The target is a Kazal-like domain-containing protein from Nematostella vectensis.

Target sequence: MPITDSSSNSPCATKVCTSPPHSVCKPVGGVPKCVCPSSCPSFRAVKCGSDGVLYDNQCKMEQAACVKNMTITETPRKSCTG

Starting nanobody binder, numbered sequentially along its chain: QVQLQESGGGLVQAGGSLRLSCAASGRSISTDFLGWYRQAPGKERELVATITREGNAYYADSVRGRFTIARDNAKNTVYLQMNSLNPEDTAVYYCNAERGGSDYYTSEHYWGQGTQVTVSS

The two are predicted to dock like this:
């Protein structure tokens, strides 16, 4: 069962993060903040993003979408030049 | 140093379910990326599922919707629930713990001994 923040008394208990995409709620100084994934596992399962970029895996693509505050979806590999 | 021990493998009929467990010892795995890989005869080891420190899960396309990875940091354990099994799922399943992840110059991977899953038609 995936878990991000399970505390019922967390500042994040009622916070739903919808922007940036793939952001998660974390308490920062006791305040709920929507933050991007800080790191990704190193497995290689290459994804071609709709931004034309090849990502090492889906986690890296989602991290990029979050940091850039844009929607990036998977597209056929031939759409990427890199 | 971490040691990983898989359990829960076996023989199951197509359409059935199995739950794999991987208990870690030697240190806490709460800060590791955790995963399950599998290797069928004559094939390369492939990723099945991985789960981040935060609990976000990623799956191989062939198992998405059928398998669920979960971590229980208090028990120092990672699980793989496998539903709707088919003969193509037959493989040795290996538990993996990754210290460091993609943000480090080098990451360290630790592997269990593997547990056999056999799905009969």
């Amino acid at each position: 069962m995936p878990i991000t923040d399970s505390s019922s008394n967390s500042p994040c208990a009622t916070k739903v993060c919808t922007s940036p995409p793939h952001s998660v709620c974390k308490p920062v100084g006791g305040v709920p903040k929507c933050v991007c994934p800080s790191s990704c596992p190193s497995f290689r399962a290459v994804k071609c993003g709709s931004d034309g970029v090849l990502y090492d895996n889906q986690c890296k693509m989602e991290q990029a979408a979050c940091v850039k505050n844009m929607t990036i979806t998977e597209t056929p590999r031939k759409s990427c030049t890199g | 140093q971490v040691q990983l021990q898989e359990s829960g493998g076996g023989l199951v009929q197509a359409g059935g379910s199995l739950r794999l467990s991987c208990a870690a010892s030697g240190r806490s795995i709460s800060t590791d990326f955790l995963g399950w890989y599998r290797q069928a005869p004559g094939k390369e080891r492939e990723l099945v599922a991985t789960i981040t420190r935060e609990g976000n899960a990623y799956y191989a396309d062939s198992v998405r919707g059928r398998f669920t990875i979960a971590r229980d940091n208090a028990k120092n354990t990672v699980y793989l629930q496998m539903n709707s099994l088919n003969p193509e799922d037959t493989a040795v399943y290996y538990c993996n713990a990754e210290r460091g992840g993609s943000d480090y110059y080098t990451s360290e991977h630790y592997w269990g001994q593997g547990t056999q899953v056999t799905v009969s038609s």

None of these binders has been made or tested, so every structure and binding effect is computed rather than measured.

## Trial 1: G55S, Y58Q, E98V

Problem: The binder's G55 grazes target I3. Its Y58 rests against target F43, Q58 and C59 and hydrogen-bonds to E62, while its E98 lies against target P41 and S42, hydrogen-bonding to the latter. Is there any binding benefit from G55S, Y58Q and E98V?

Solution: None. They are a large predicted liability, and the starting sequence remains the working design. No reliable bound arrangement emerges. Losing an aromatic ring and a carboxylate could each matter, but this trial cannot separate the swaps.

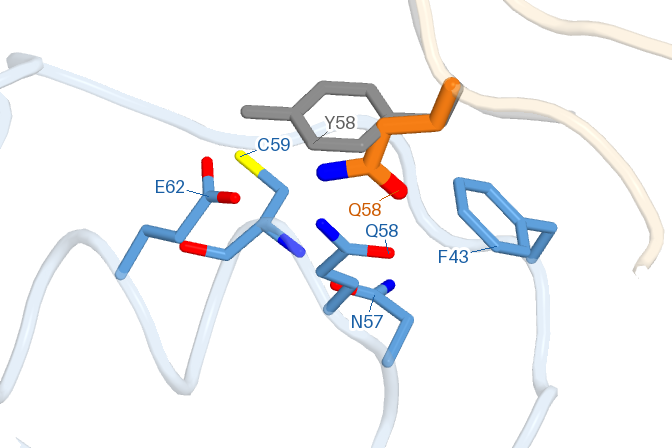
Y58Q laid onto the earlier pose near target F43, Q58, C59 and E62, with the old side chain gray, the new one orange and target residues blue. The close-ups each come from a single predicted structure, whose polar contacts are dashed; only those that persist from model to model count as bonds in the text.

## Trial 2: E98G

Problem: The binder's E98, in CDR3, touches target P41 and hydrogen-bonds to both the backbone and side chain of S42. Does E98G alone leave binding better or worse?

Solution: Far worse, by prediction, so E98 stays. The binder can no longer be placed with confidence. Glycine has no side chain to accept hydrogen bonds, which suggests that the glutamate anchors this target loop.

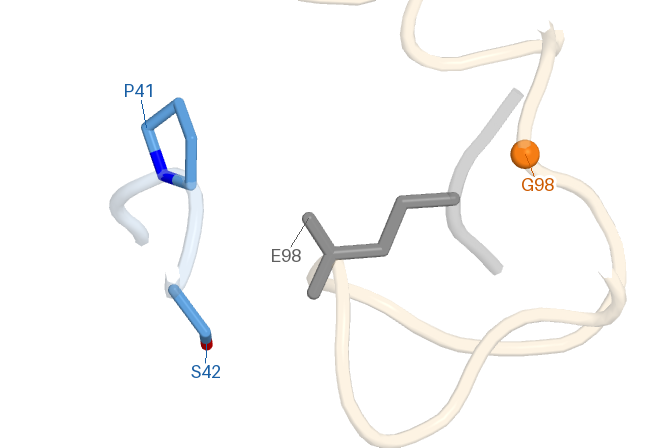
E98G beside target P41 and S42.

## Trial 3: F33S, D103Y

Problem: The binder's F33, in CDR1, covers target S39, C40 and P41. Its D103 touches target S39 and forms a salt bridge with K60. Before F33S and D103Y go on the order sheet, do they hurt binding?

Solution: Yes, predicted binding suffers, and both are dropped. Serine reaches only target P41, and tyrosine just brushes Q63. The binder shifts, gaining a hydrogen bond to target S38 but losing others to S39 and C40. The missing ring and salt bridge are both plausible causes.

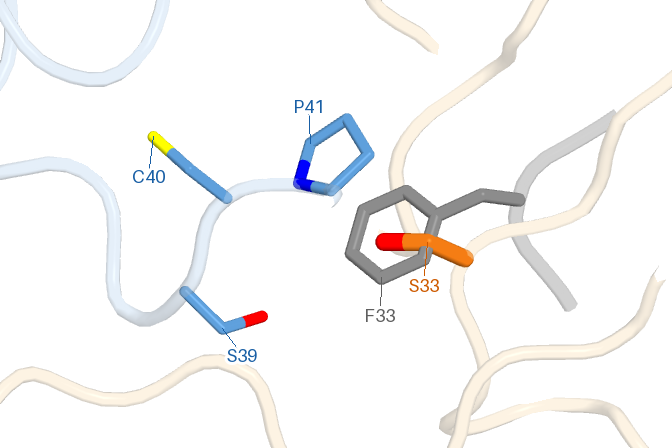
F33S beside target S39, C40 and P41.

## Trial 4: F33M, S102R, D103N

Problem: Binder F33 lies along target S39 to P41, binder S102 touches target S42 and hydrogen-bonds to the C40 backbone, and binder D103 pairs with target K60. Is anything gained from F33M, S102R and D103N?

Solution: No, modelled binding weakens, and the working design stands. Methionine keeps the ring's partners, but the binder moves and neither R102 nor N103 holds on to the target. New hydrogen bonds from binder E54 to target S38 apparently cannot make up for the loosened CDR3.

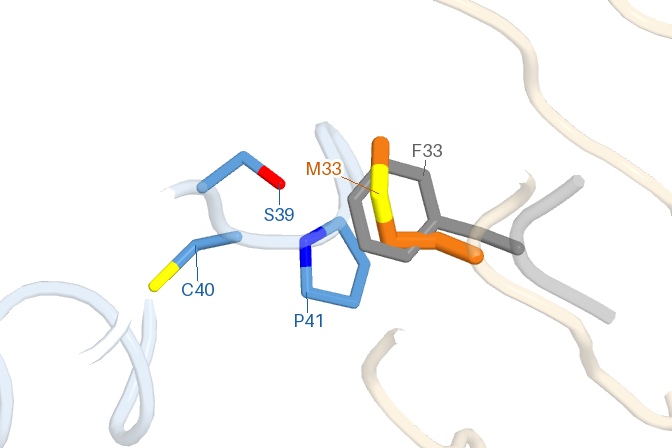
F33M beside target S39, C40 and P41.

## Trial 5: F33Y, G55S, D103E

Problem: The binder's F33 covers target S39 to P41, its G55 skims target I3, and its D103 meets target S39 and K60. Is binding better or worse with F33Y, G55S and D103E?

Solution: It is predicted to be worse, so none is kept. The complex is too uncertain for contacts to explain why. Each swap adds little bulk and preserves charge, yet even such conservative changes can be costly together.

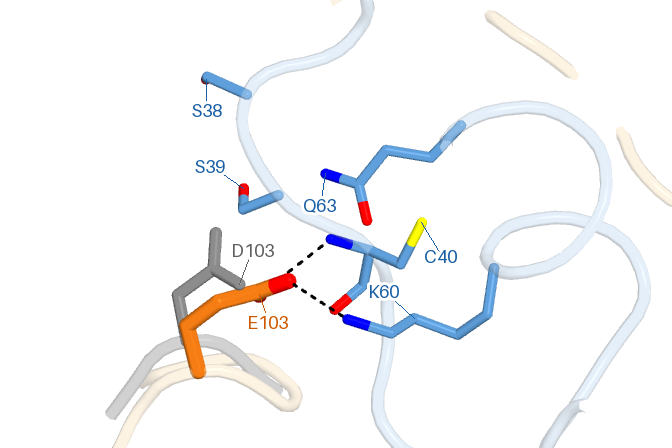
D103E near target S39, K60 and Q63.

## Trial 6: T52R, G55T, D103N

Problem: Binder T52 sits against target P41, binder G55 grazes target I3, and binder D103 pairs with target K60. Would ordering T52R, G55T and D103N mean giving up binding?

Solution: Yes, the predicted loss is large, and all are discarded. With no dependable structure, the cause is a guess: arginine may be too long for threonine's place, and neutral asparagine cannot form a salt bridge.

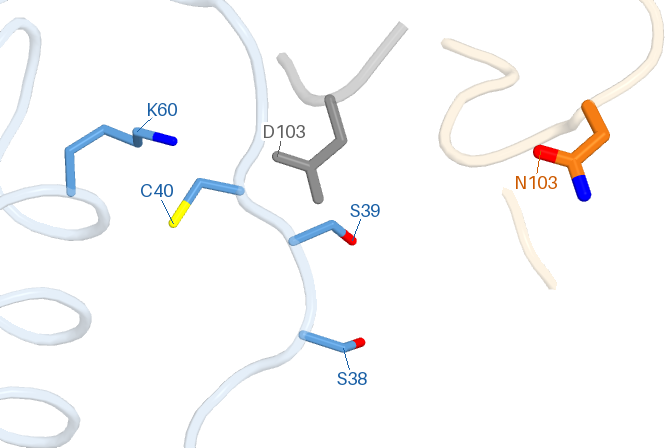
D103N laid onto the earlier pose near target S38, S39, C40 and K60.

## Trial 7: D103L, H109N

Problem: The binder's D103 contacts target S39 and K60, and its H109 hydrogen-bonds to target S42. Does binding benefit from D103L and H109N?

Solution: No, the pair is a predicted liability and is left behind. Neither new residue keeps a lasting contact. As the binder shifts, its Y58 leaves target F43 and its S102 loses its bonds to target C40, so the original polar residues may help set the binding angle.

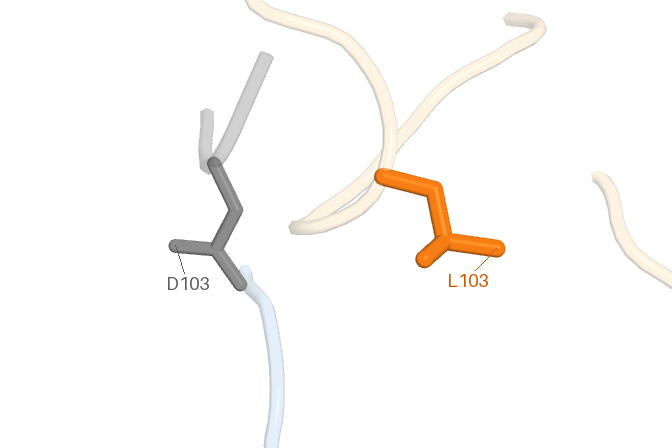
D103L with the old binder laid onto the new pose and no target residue close enough to draw.

## Trial 8: Y58P

Problem: The binder's Y58, in CDR2, spans the target's loop residue F43 and helix residues Q58, C59 and E62. Does Y58P bind better or worse than the working design?

Solution: Much worse in the prediction, so Y58 stays. No convincing complex forms. Proline offers neither the flat ring nor the hydroxyl that bonds to target E62, and it may also distort the binder's backbone.

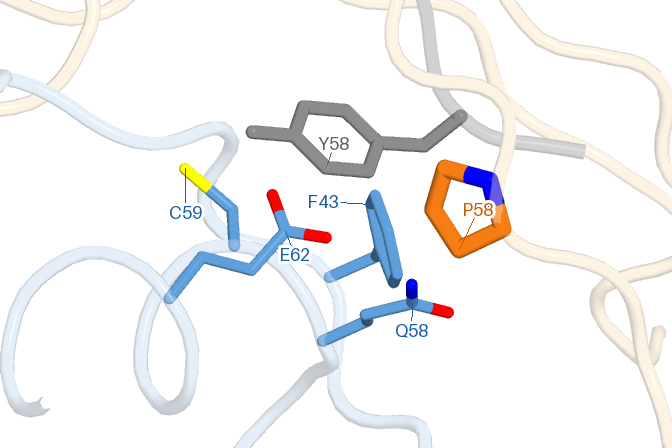
Y58P beside target F43, Q58, C59 and E62.

## Trial 9: T50V, G100K

Problem: Binder T50 rests against target P41 and F43, while binder G100 has no consistent partner. Before ordering T50V and G100K, should you expect them to hurt binding?

Solution: No, they are predicted to help, and both enter the working design. V50 keeps the same nonpolar partners, which probably suit a methyl better than threonine's hydroxyl. K100 hydrogen-bonds to the target's C40 backbone, while binder S102 gives up that role and binder D103 leaves target S39. Either swap could supply the gain.

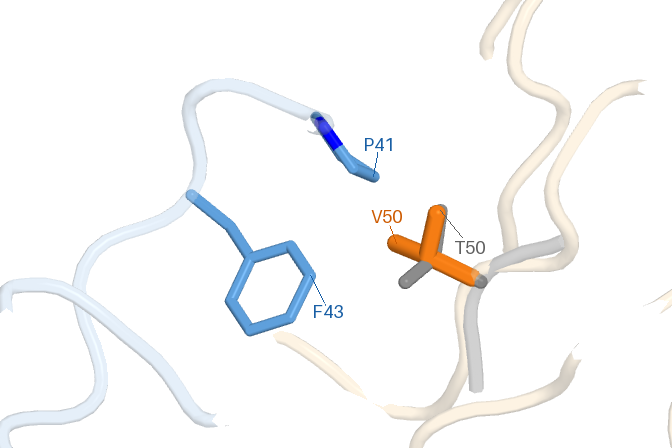
T50V beside target P41 and F43.

## Trial 10: E54W

Problem: In the working design, binder E54 only skims target I3 and V24. Is there any benefit from E54W?

Solution: Yes, a predicted benefit, and the swap is carried forward. W54 settles against target V24, P37 and S39, although binder R53 loses its hydrogen bond to S39. The broad indole likely buries valine and proline surface that a charged glutamate matches poorly.

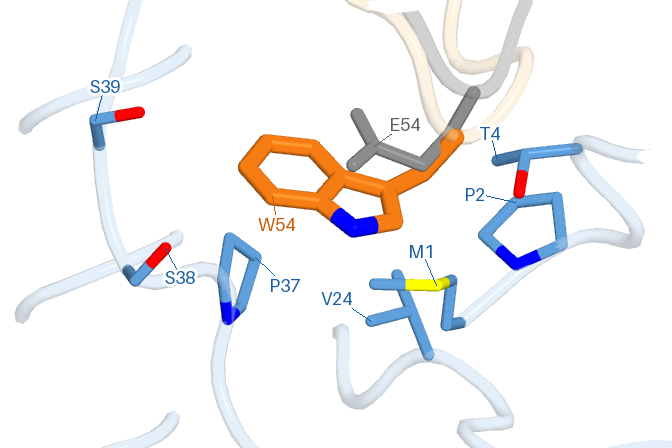
E54W near target V24, P37, S38 and S39.

## Trial 11: R53Q, G55Y, N56V

Problem: Binder R53 brushes target T4, binder N56 brushes target V24, and G55 between them makes no stable contact. Do R53Q, G55Y and N56V leave binding better or worse?

Solution: Better, as computed, and all join the working design. Y55 lies against target T4 and D5 and hydrogen-bonds to D5. Binder Q53 has no lasting partner, and V56 only grazes target I3, V24 and E62. Tyrosine's reach to the target's N-terminal loop is a plausible explanation, but no trial isolates it.

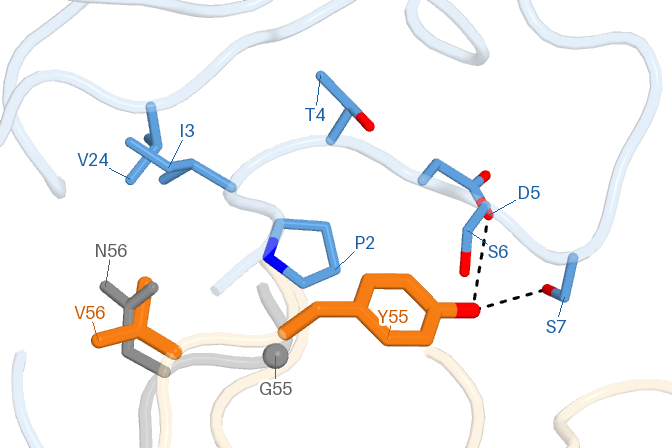
G55Y and N56V near target I3, T4, D5 and V24.

## Trial 12: F33G

Problem: Binder F33 still covers target S39, C40 and P41. If F33G goes on the order sheet, does binding suffer?

Solution: Yes, predicted binding falls, so F33 stays. Glycine loses those contacts while the rest of the interface holds, suggesting that the ring's own fit against the loop matters.

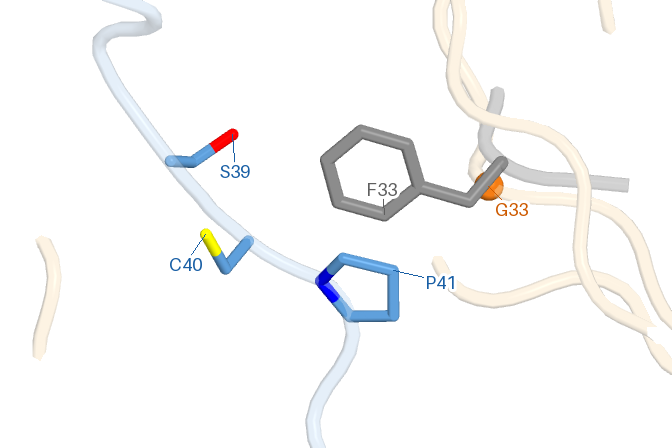
F33G beside target S39, C40 and P41.

## Trial 13: F33P, Y58F, Y104W

Problem: The binder's F33 covers target S39 to P41, and its Y104 now touches target S38 and S39. Its Y58 meets target F43 and the helix, bonding to E62. Do F33P, Y58F and Y104W bring any benefit?

Solution: None. Modelled binding is weaker, and the set is dropped. F58 keeps its neighbors but lacks the hydroxyl for target E62, P33 reaches only target P41, and W104 disengages. Binder K100 also lets go of target S39 and C40, though binder W54 picks up S39. Several losses probably add up.

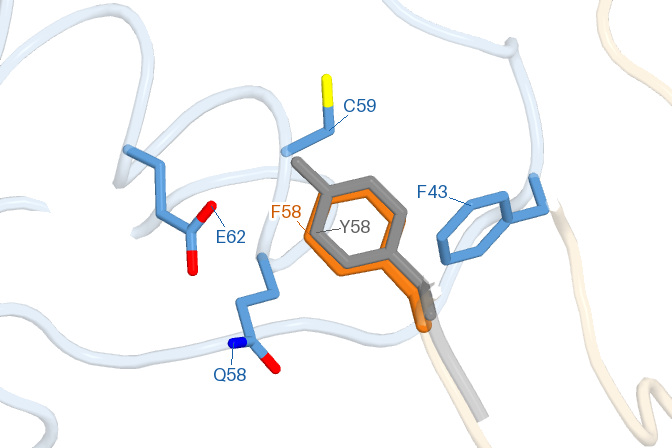
Y58F beside target F43, Q58, C59 and E62.

## Trial 14: Y55T, Y58D, K100Y

Problem: Binder Y55 holds target T4 and D5, binder Y58 spans target F43 and the helix, and binder K100 meets target S39 and C40. Is binding stronger or weaker after Y55T, Y58D and K100Y?

Solution: It is expected to be far weaker, and the working design is unchanged. The binder's placement becomes uncertain. Aspartate would replace a ring with a negative charge near target E62, though the other swaps may share the blame.

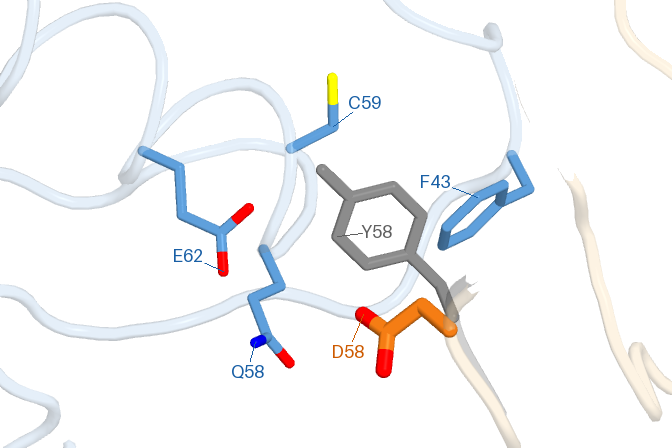
Y58D laid onto the earlier pose beside target F43, Q58, C59 and E62.

## Trial 15: Y55L, E98F, S107G

Problem: The binder's Y55 hydrogen-bonds to target D5, and its E98 to target S42, which binder S107 lightly touches. Before you order Y55L, E98F and S107G, do they harm binding?

Solution: Yes, severely in the prediction, so none is adopted. There is no trustworthy complex to inspect. Phenylalanine cannot supply glutamate's hydrogen bonds, which fits the E98G result, although the accompanying swaps may contribute.

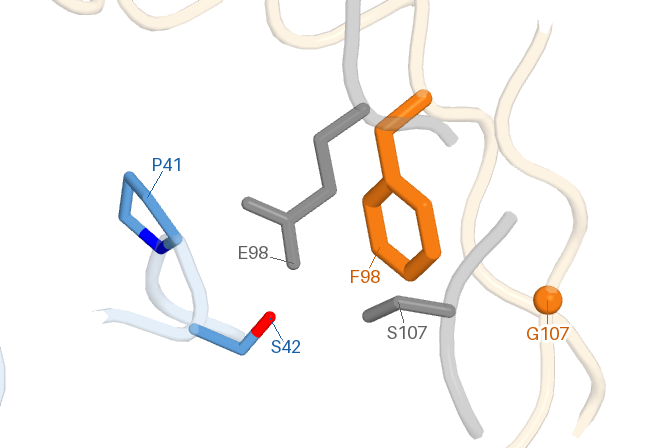
E98F and S107G beside target P41 and S42.

## Trial 16: F33N, W54G

Problem: Binder F33 lies along target S39 to P41, and binder W54 against target V24 and P37. Is there anything to gain from F33N and W54G?

Solution: No, the predicted cost is large, and both rings stay. N33 touches target P41 and hydrogen-bonds to the S39 backbone, but G54 holds nothing, and binder Y58 and K100 lose some contact. The new polar bond seems a poor trade for so much aromatic surface.

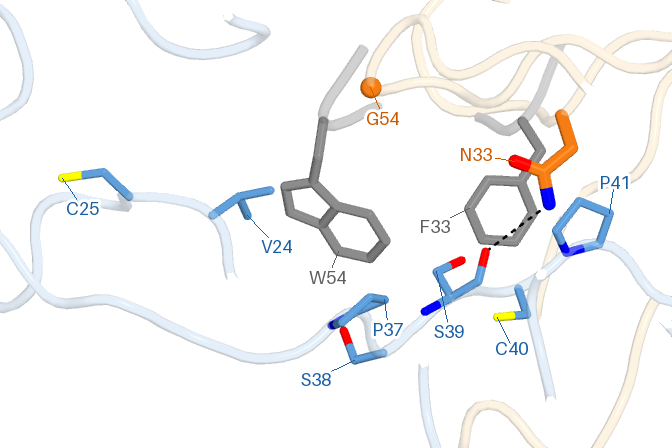
F33N and W54G near target V24, P37, S39 and P41.

## Trial 17: T52D, Y55I

Problem: Binder T52 rests against target P41, and binder Y55 engages target T4 and D5. With T52D and Y55I, does the binder hold the target better or worse than the working design does?

Solution: Far worse, as modelled, and neither is kept. Both positions lose their hold, and the binder's F33, W54 and Y58 ease away from target S39, P37 and E62, respectively. A charge probably sits poorly beside proline, and isoleucine lacks tyrosine's reach and hydroxyl.

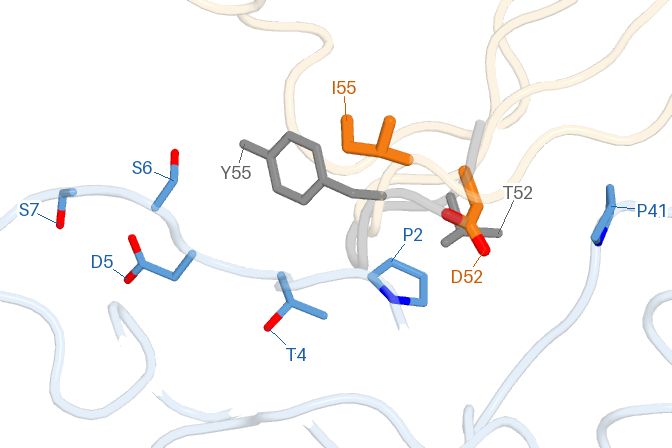
Y55I and T52D near target T4, D5 and P41.

## What this target wants

The best design comes from trial 11. It carries T50V, R53Q, E54W, G55Y, N56V and G100K, and is predicted to bind far better than the start, with a confidently modelled interface.

Final sequence: QVQLQESGGGLVQAGGSLRLSCAASGRSISTDFLGWYRQAPGKERELVAVITQWYVAYYADSVRGRFTIARDNAKNTVYLQMNSLNPEDTAVYYCNAERKGSDYYTSEHYWGQGTQVTVSS

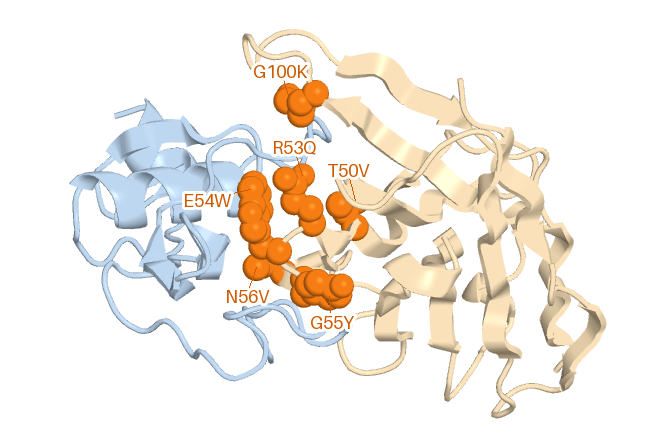
The final complex, with the target pale blue, the binder pale orange and the side chains that differ from the start as orange spheres.

The predictions favor a binder that grips the target's S38 to F43 loop with both nonpolar and polar groups. The binder's F33, L47, V50 and T52 provide an uncharged surface around target P41 and F43. Its E98 and H109 hydrogen-bond to target S42, its K100 bonds to the target's C40 backbone, and its Y104 covers target S38 and S39.

Around that loop, they favor aromatic side chains in CDR2: W54 against target V24 and P37, and Y55 and Y58, which combine ring contact with hydrogen bonds to target D5 and E62. Single swaps support F33, W54, Y58 and E98, while the other preferences rest on grouped swaps or modelled contacts alone.

The predictions argue most strongly against removing the binder's carboxylate at 98 or its ring at 58. They also disfavor every tried design that replaces F33, puts a charge at 52 or gives up the ring at 54 or 55.